Our target is the addiction module antidote protein from Cyanophyceae.

Target sequence: MPTESYDDILVEELCDVEVAADYLSAAIEGGNVAEFLMALRYVADAHGGVGILAEITDLNRQSLYKMLSEHGNPTLINLIAVLKSVGLTLTVKPIESNAA

Starting minibinder: MDELEKEFEEKLDELSDYISDEERKKFLEGFKDLSIAGKFHVLIQLRLALKRGDPEKGVKKLELIFKAVQ

Here is the predicted structure of the unmutated complex.
């Protein structure tokens, strides 16, 4: 019960695309794919749920559920499609290193 | 050692000025009992709070999350 209340607050916050971007960026910093996929599932839930995203991306609903699970392994193409469906894109930046 | 627990300990050390030693112990024990999704959620929120220079928001998020699972 209390867990449901916090999940509702989080999902409401993730409706803001800037918040969702920060959340996903913080998740990927952990270096754990399961963590990132869990975070992406919460973002998907905020943007209409996996069912609606399956329709927008024209992906099989079952495949989308599976790829956003803790053991998922989305293709890059499918990951990009899901992110675009919620108004997000990927960028690549150099790894910061100590100047010396 | 559990990589998630190790990161959580490190984040709590960064929050040491905002939590008591007793609270730190309670958070560490509570973290062990969280589901994998709960552990991820806690870490994500702490990374965000510390990245933004807002450790008090990080403590507030911890309190909300751990209250919700009790």
């Amino acid at each position: 019960m209390p867990t449901e209340s916090y999940d509702d607050i989080l999902v409401e916050e993730l409706c803001d695309v800037e918040v969702a971007a920060d959340y996903l960026s913080a998740a990927i910093e952990g270096g754990n794919v399961a963590e990132f996929l869990m975070a992406l599932r919460y973002v998907a839930d905020a943007h209409g749920g996996v069912g609606i995203l399956a329709e927008i991306t024209d992906l099989n609903r079952q495949s989308l559920y599976k790829m956003l699970s803790e053991h998922g392994n989305p293709t890059l193409i499918n990951l990009i499609a899901v992110l675009k469906s919620v108004g997000l894109t990927l960028t690549v930046k150099p790894i910061e290193s100590n100047a010396a | 050692m559990d990589e998630l627990e190790k990161e959580f300990e490190e984040k709590l050390d960064e929050l040491s000025d905002y939590i008591s030693d007793e609270e730190r112990k309670k958070f560490l024990e509570g973290f062990k009992d969280l589901s994998i999704a709960g552990k991820f959620h806690v870490l994500i929120q702490l990374r965000l709070a510390l990245k933004r220079g807002d450790p008090e928001k990080g403590v507030k998020k911890l309190e909300l999350i751990f209250k919700a699972v009790q």

Every structure and binding effect here is a computed prediction, plausible perhaps, but never measured.

We begin on the binder's helix 3. Versus the starting design, our baseline, F40→H/K51→N is predicted to bind far worse. Binder F40 rests against target N32, A34, E35 and M38, and K51 forms a salt bridge with target E29, whereas the mutant cannot be placed reliably. A more polar ring, the lost charge, or both could be responsible.

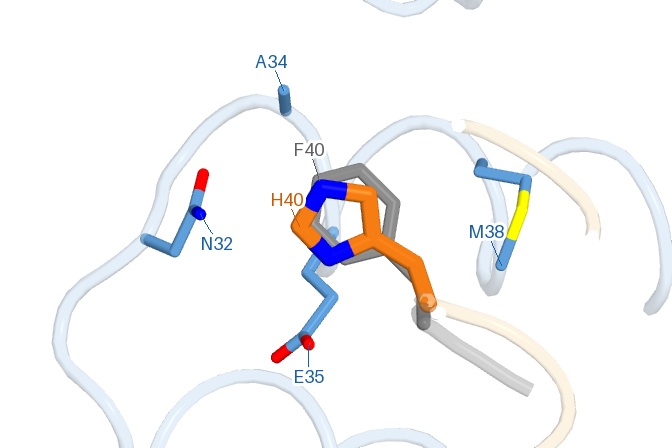
F40→H, with the old side chain in gray, the new one in orange, and target N32, A34, E35 and M38 in blue. Dashes in these pictures mark polar contacts in a single prediction; the text goes by what most predictions agree on, which may be fewer bonds.

The binder bearing H41→N, also on helix 3, is expected to engage the target more tightly than the baseline does. Histidine hydrogen-bonds to target Y6 and Y23 and touches L10. Asparagine keeps the Y23 bond and simply leans on Y6, while binder L48 loses touch with Y23. These contacts don't explain the gain, but we carry N41 forward.

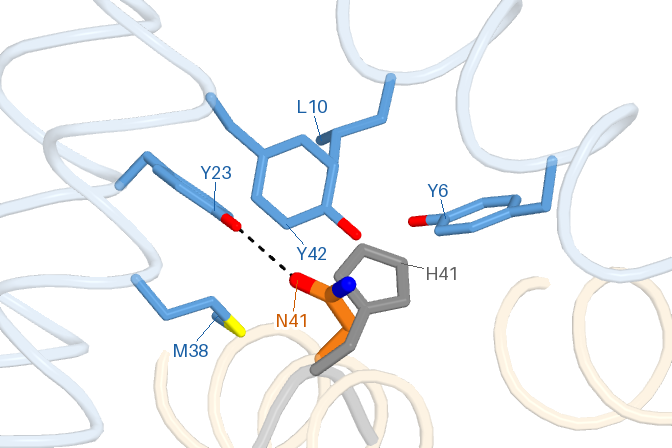
H41→N among target Y6, L10, Y23, M38 and Y42.

Set against the new baseline, R47→E/L48→F is far inferior in modelled binding. On helix 3, R47 hydrogen-bonds to the backbone of target A26 and pairs with E35, while L48 lies against target D22 and A26. The mutant has no dependable placement. Glutamate may repel E35, and phenylalanine may be too bulky.

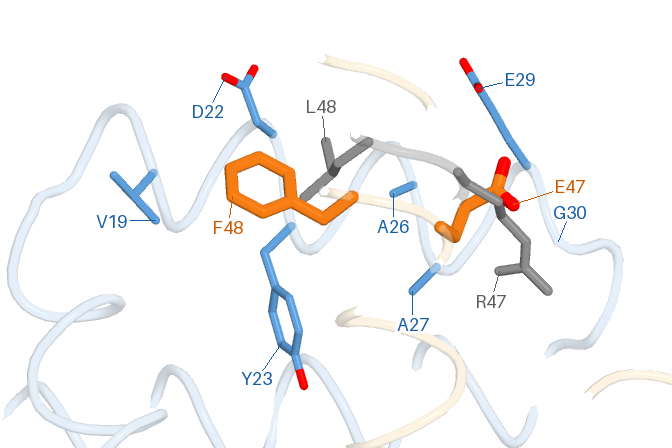
R47→E/L48→F near target D22, Y23, A26 and E29.

Versus the baseline, Q45→E/K61→R is predicted to bind better. On helix 3, Q45 only grazes target Y6, L10 and Y23, but glutamate settles against Y6 and hydrogen-bonds to it. On helix 4, arginine preserves lysine's salt bridge to target E13. A carboxylate is a good acceptor for a tyrosine hydroxyl, though either mutation could supply the gain. Both join the baseline.

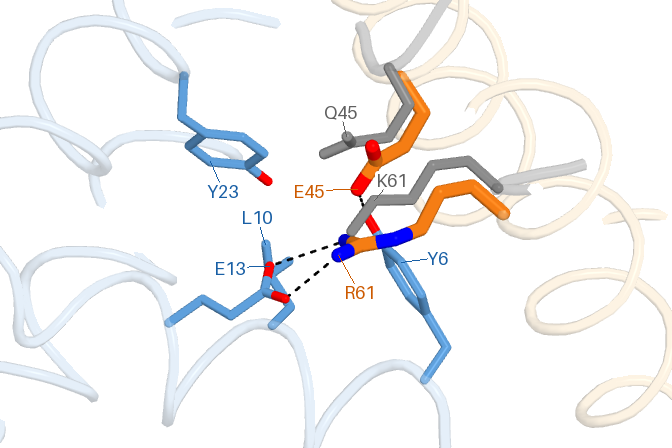
Q45→E/K61→R with target Y6, L10, E13 and Y23.

The binder bearing I36→E/N41→Q on helix 3 is expected to hold the target about as tightly as the baseline does. The longer glutamine touches target Y6 and M38, trading the Y23 hydrogen bond for bonds to D7 and Y42. Meanwhile, binder position 36, which only brushed target E70, now puts a like charge beside it. The effects may cancel, and neither mutation is kept.

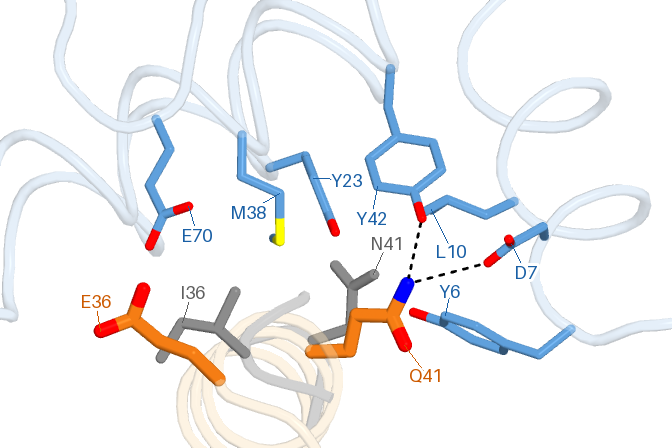
I36→E/N41→Q with target Y6, D7, Y23, M38, Y42 and E70.

When F40→S/L43→I is compared with the baseline, its computed binding is far inferior. Of the target patch that phenylalanine covers, serine reaches only E35, and position 43 gives up its faint contact with that residue. Along the same helix, binder I44 loses target E35 and L48 loses A26, although N41 gains Y42. Removing the ring plausibly loosens the fit, but the mutations aren't separated.

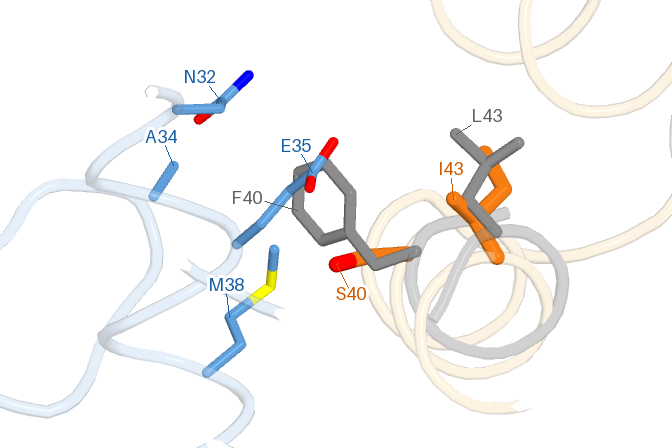
F40→S/L43→I beside target N32, A34, E35 and M38.

Versus the baseline, F40→Y/E45→R is predicted to bind far worse, and no trustworthy complex emerges. Tyrosine adds a hydroxyl that the patch around target A34 and M38 may not accommodate. Arginine replaces the acceptor for target Y6 with a long, positive side chain. Either could be the problem.

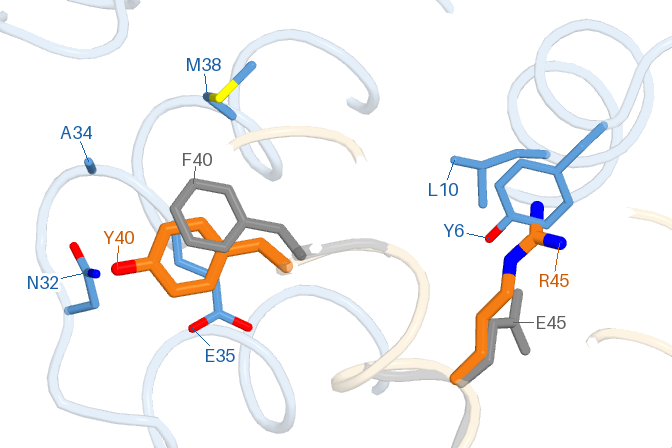
F40→Y/E45→R laid onto the earlier design's pose, with target Y6, L10, A34 and M38.

The binder bearing E56→K is modelled as engaging the target about as tightly as the baseline does. This helix 4 position makes no lasting target contact with either side chain, which probably explains why reversing its charge matters so little. We keep E56.

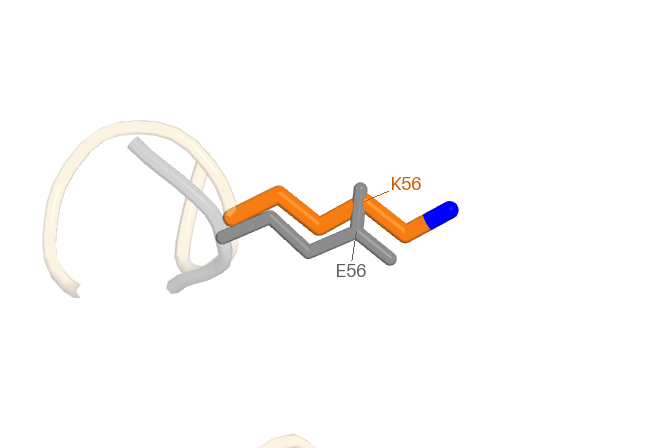
E56→K, with no target residue close enough to draw.

Set against the baseline, F40→P/R47→W shows far inferior predicted binding. The mutant finds no convincing position on the target. Proline removes the ring lying against target M38 and tends to disrupt helices, while tryptophan cannot reproduce arginine's salt bridge to target E35. Both are plausible causes.

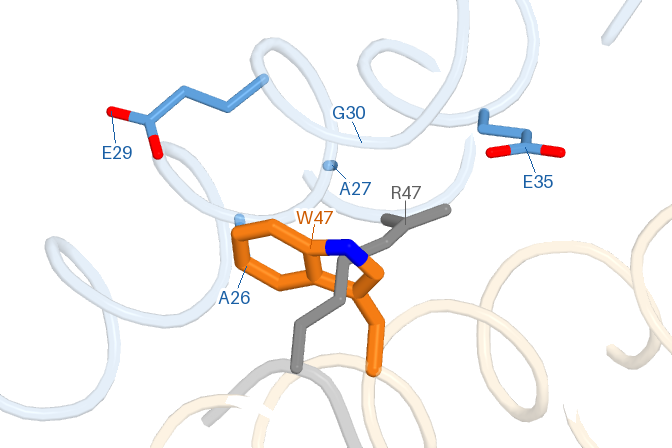
R47→W near target A26, A27, E29, G30 and E35.

Versus the baseline, E45→S/R47→E is expected to bind far worse, with its placement left uncertain. Serine may be too short to reach target Y6, and glutamate again puts negative charge where arginine paired with target E35. Every replacement of R47 so far fares badly, though always alongside another mutation.

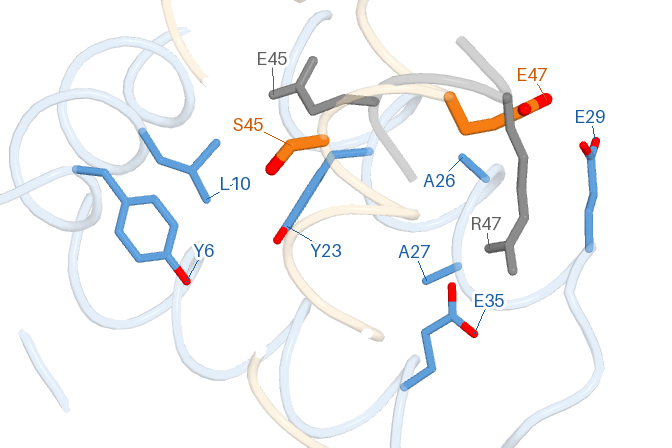
E45→S/R47→E with target Y6, Y23, A26 and E35.

The binder bearing L43→Y/I44→V is predicted to engage the target far less tightly than the baseline does. In the middle of helix 3, I44 nestles among target Y23, A26, A27 and E35, while L43 just skims E35. Valine might underfill that space, or tyrosine might crowd its edge. Without a reliable complex, we can't tell.

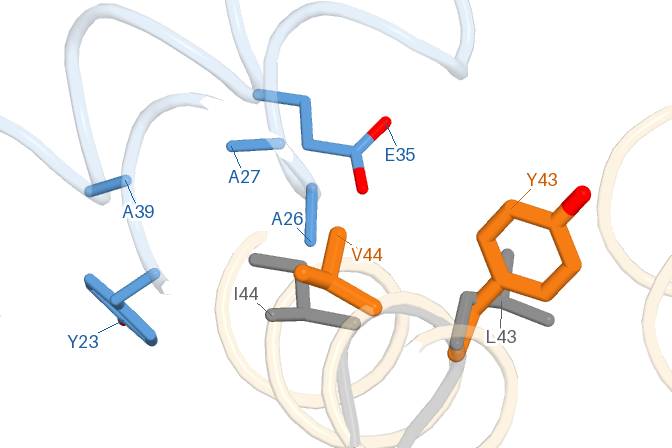
L43→Y/I44→V laid onto the earlier design's pose, with target Y23, A26, A27 and E35.

We compare I44→R/R61→H with the baseline and find its computed binding far inferior. No clear binding arrangement appears. Arginine brings length and charge to the largely nonpolar spot by target A26 and A27, which is probably costly. Histidine, shorter and mostly neutral, is also unlikely to maintain the salt bridge to target E13.

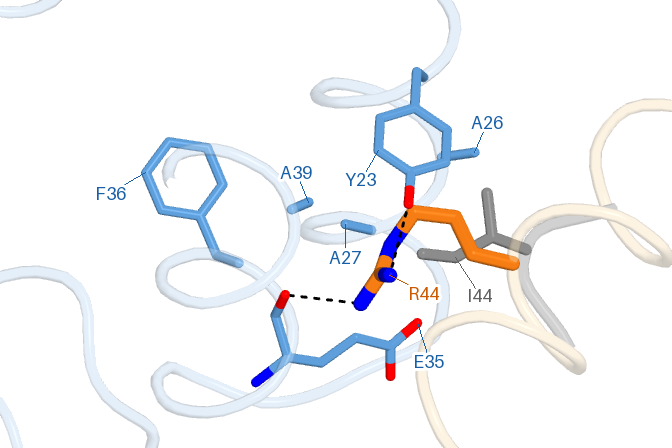
I44→R among target Y23, A26, A27, E35, F36 and A39.

Versus the baseline, F40→L/I44→V is predicted to bind far worse, and the mutant cannot be positioned with confidence. Both mutations stay hydrophobic but shrink the side chain, one facing target A34 and M38, the other Y23 and A27. This suggests that the surface needs the appropriate size and shape as well as nonpolar character.

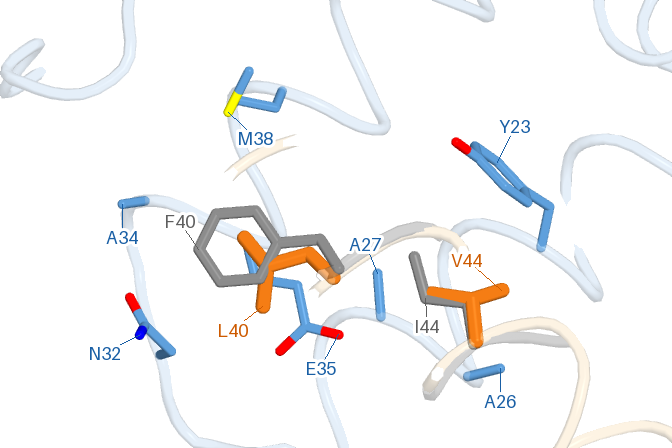
F40→L/I44→V laid onto the earlier design's pose, with target Y23, A27, A34 and M38.

The binder bearing R61→V/L64→F on helix 4 is expected to hold the target far less tightly than the baseline does. Phenylalanine keeps leucine's contact with target I9 and adds Y6. Valine, however, loses the salt bridge to target E13, and binder E45 now sits near that like charge. Perhaps a positive residue at 61 also eases repulsion between these glutamates.

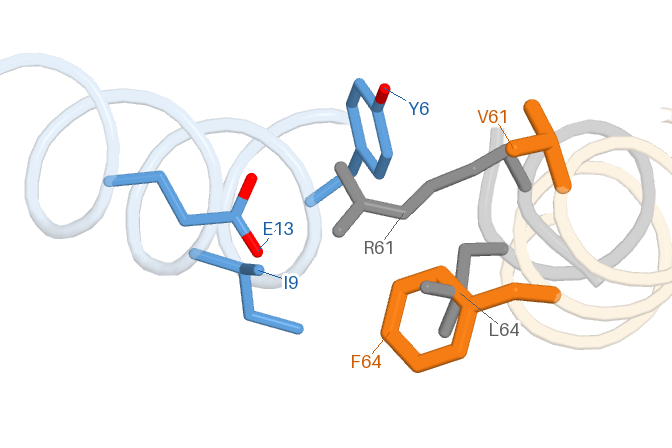
R61→V/L64→F with target Y6, I9 and E13.

Set against the baseline, I65→Y/K67→S, also on helix 4, is far inferior in modelled binding. Tyrosine still meets target Y6, and serine drops lysine's slight contact with T3. Binder N41 and L48 gain contacts with target L10 and Y23 respectively, but E45 approaches target E13. An unfavorable shift is possible, though the contacts hardly explain so large a loss.

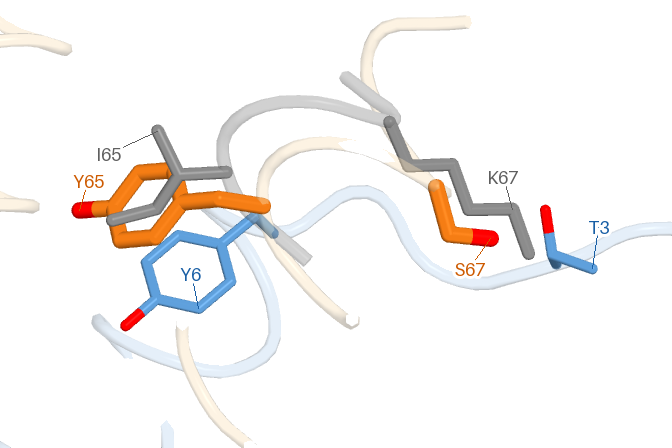
I65→Y/K67→S beside target T3 and Y6.

Versus the baseline, F40→I/L48→I is predicted to bind far worse, yielding no credible complex. Isoleucine branches close to the backbone, so it may reproduce neither the flat ring's coverage of target A34 and M38 nor leucine's fit against D22 and A26.

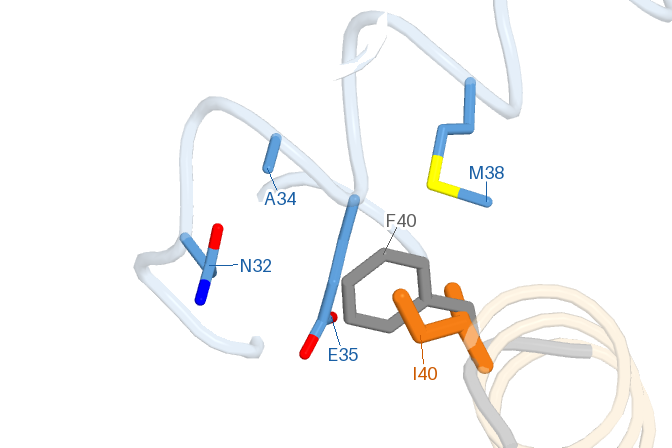
F40→I beside target N32, A34, E35 and M38.

The binder bearing L15→I/A37→N is expected to engage the target more tightly than the baseline does. Position 15, on helix 1, has no persistent target contact before or after. On helix 3, asparagine touches target M38 as alanine did, and binder N41 now reaches M38 too. A snugger fit around that methionine may help, although I15 could act through the binder's fold. Both mutations are carried forward.

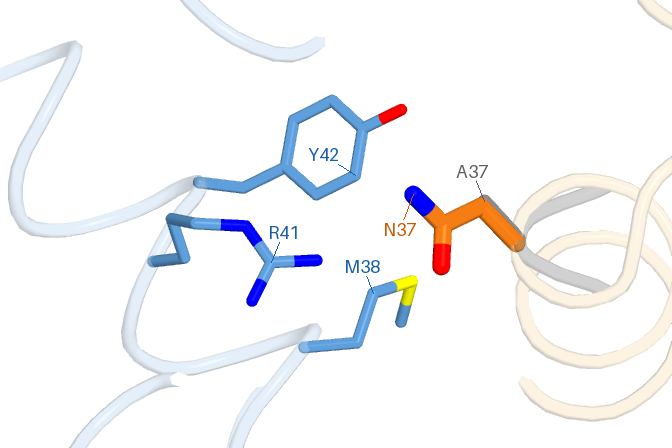
A37→N near target M38, R41 and Y42.

When F66→L/A68→S is set against this new baseline, its predicted binding is essentially indistinguishable. Neither helix 4 position holds a stable contact with the target in either design, which probably accounts for the tolerance. The baseline stands.

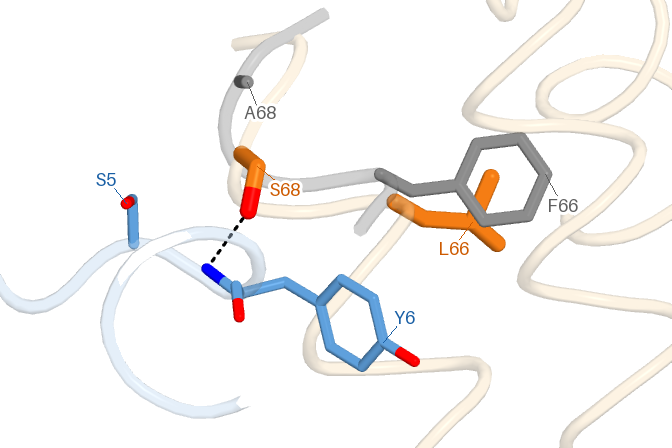
F66→L/A68→S with target S5 and Y6.

Versus the baseline, F40→M is predicted to bind worse. Methionine retains target A34, E35 and M38 but loses N32, while binder R47 picks up a contact with target E29. This mutation isolates position 40, and it suggests that a flexible chain only partly replaces the broad, rigid ring. We keep phenylalanine.

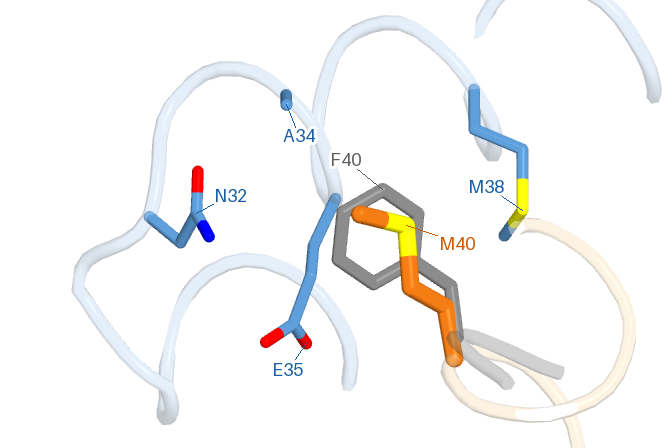
F40→M beside target N32, A34, E35 and M38.

The best design overall therefore carries L15→I/A37→N/H41→N/Q45→E/K61→R. It is predicted to bind far better than the starting design, with a confidently modelled interface.

Final sequence: MDELEKEFEEKLDEISDYISDEERKKFLEGFKDLSINGKFNVLIELRLALKRGDPEKGVKRLELIFKAVQ

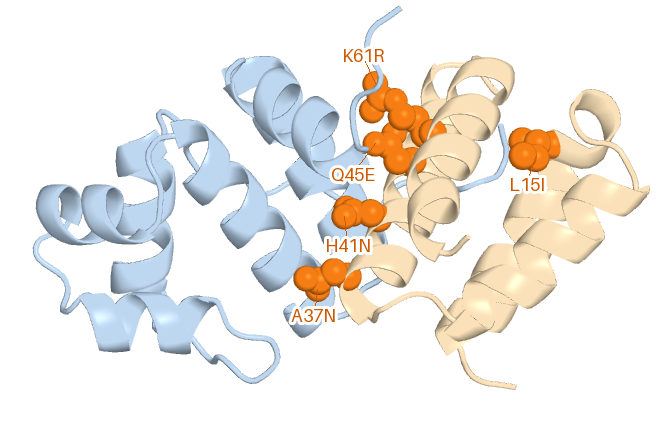
The whole final complex, with the target in pale blue, the binder in pale orange, and side chains that differ from the start as orange spheres.

So what does this target want? The predictions favor a closely fitted hydrophobic face on binder helix 3: phenylalanine at 40 against target N32, A34, E35 and M38, isoleucine at 44 against Y23, A26 and A27, and leucine at 48 against D22 and A26. Alongside it, they favor asparagine at 41 bonding to target Y23, glutamate at 45 bonding to Y6, and asparagine at 37 beside M38.

They also favor positive partners for the target's acids, with binder R47, K51, R52 and R61 meeting E35, E29, D22 and E13 respectively. On helix 4, nonpolar L64 and I65 cover target Y6, and L64 also reaches I9.

Most of these preferences come from paired mutations, and R52 is never varied, so the clearest evidence concerns F40 and N41. With that caution, the predictions argue against replacing the ring at 40, shrinking or charging the hydrophobic face, and removing or reversing the positive charges that face the target's acidic residues.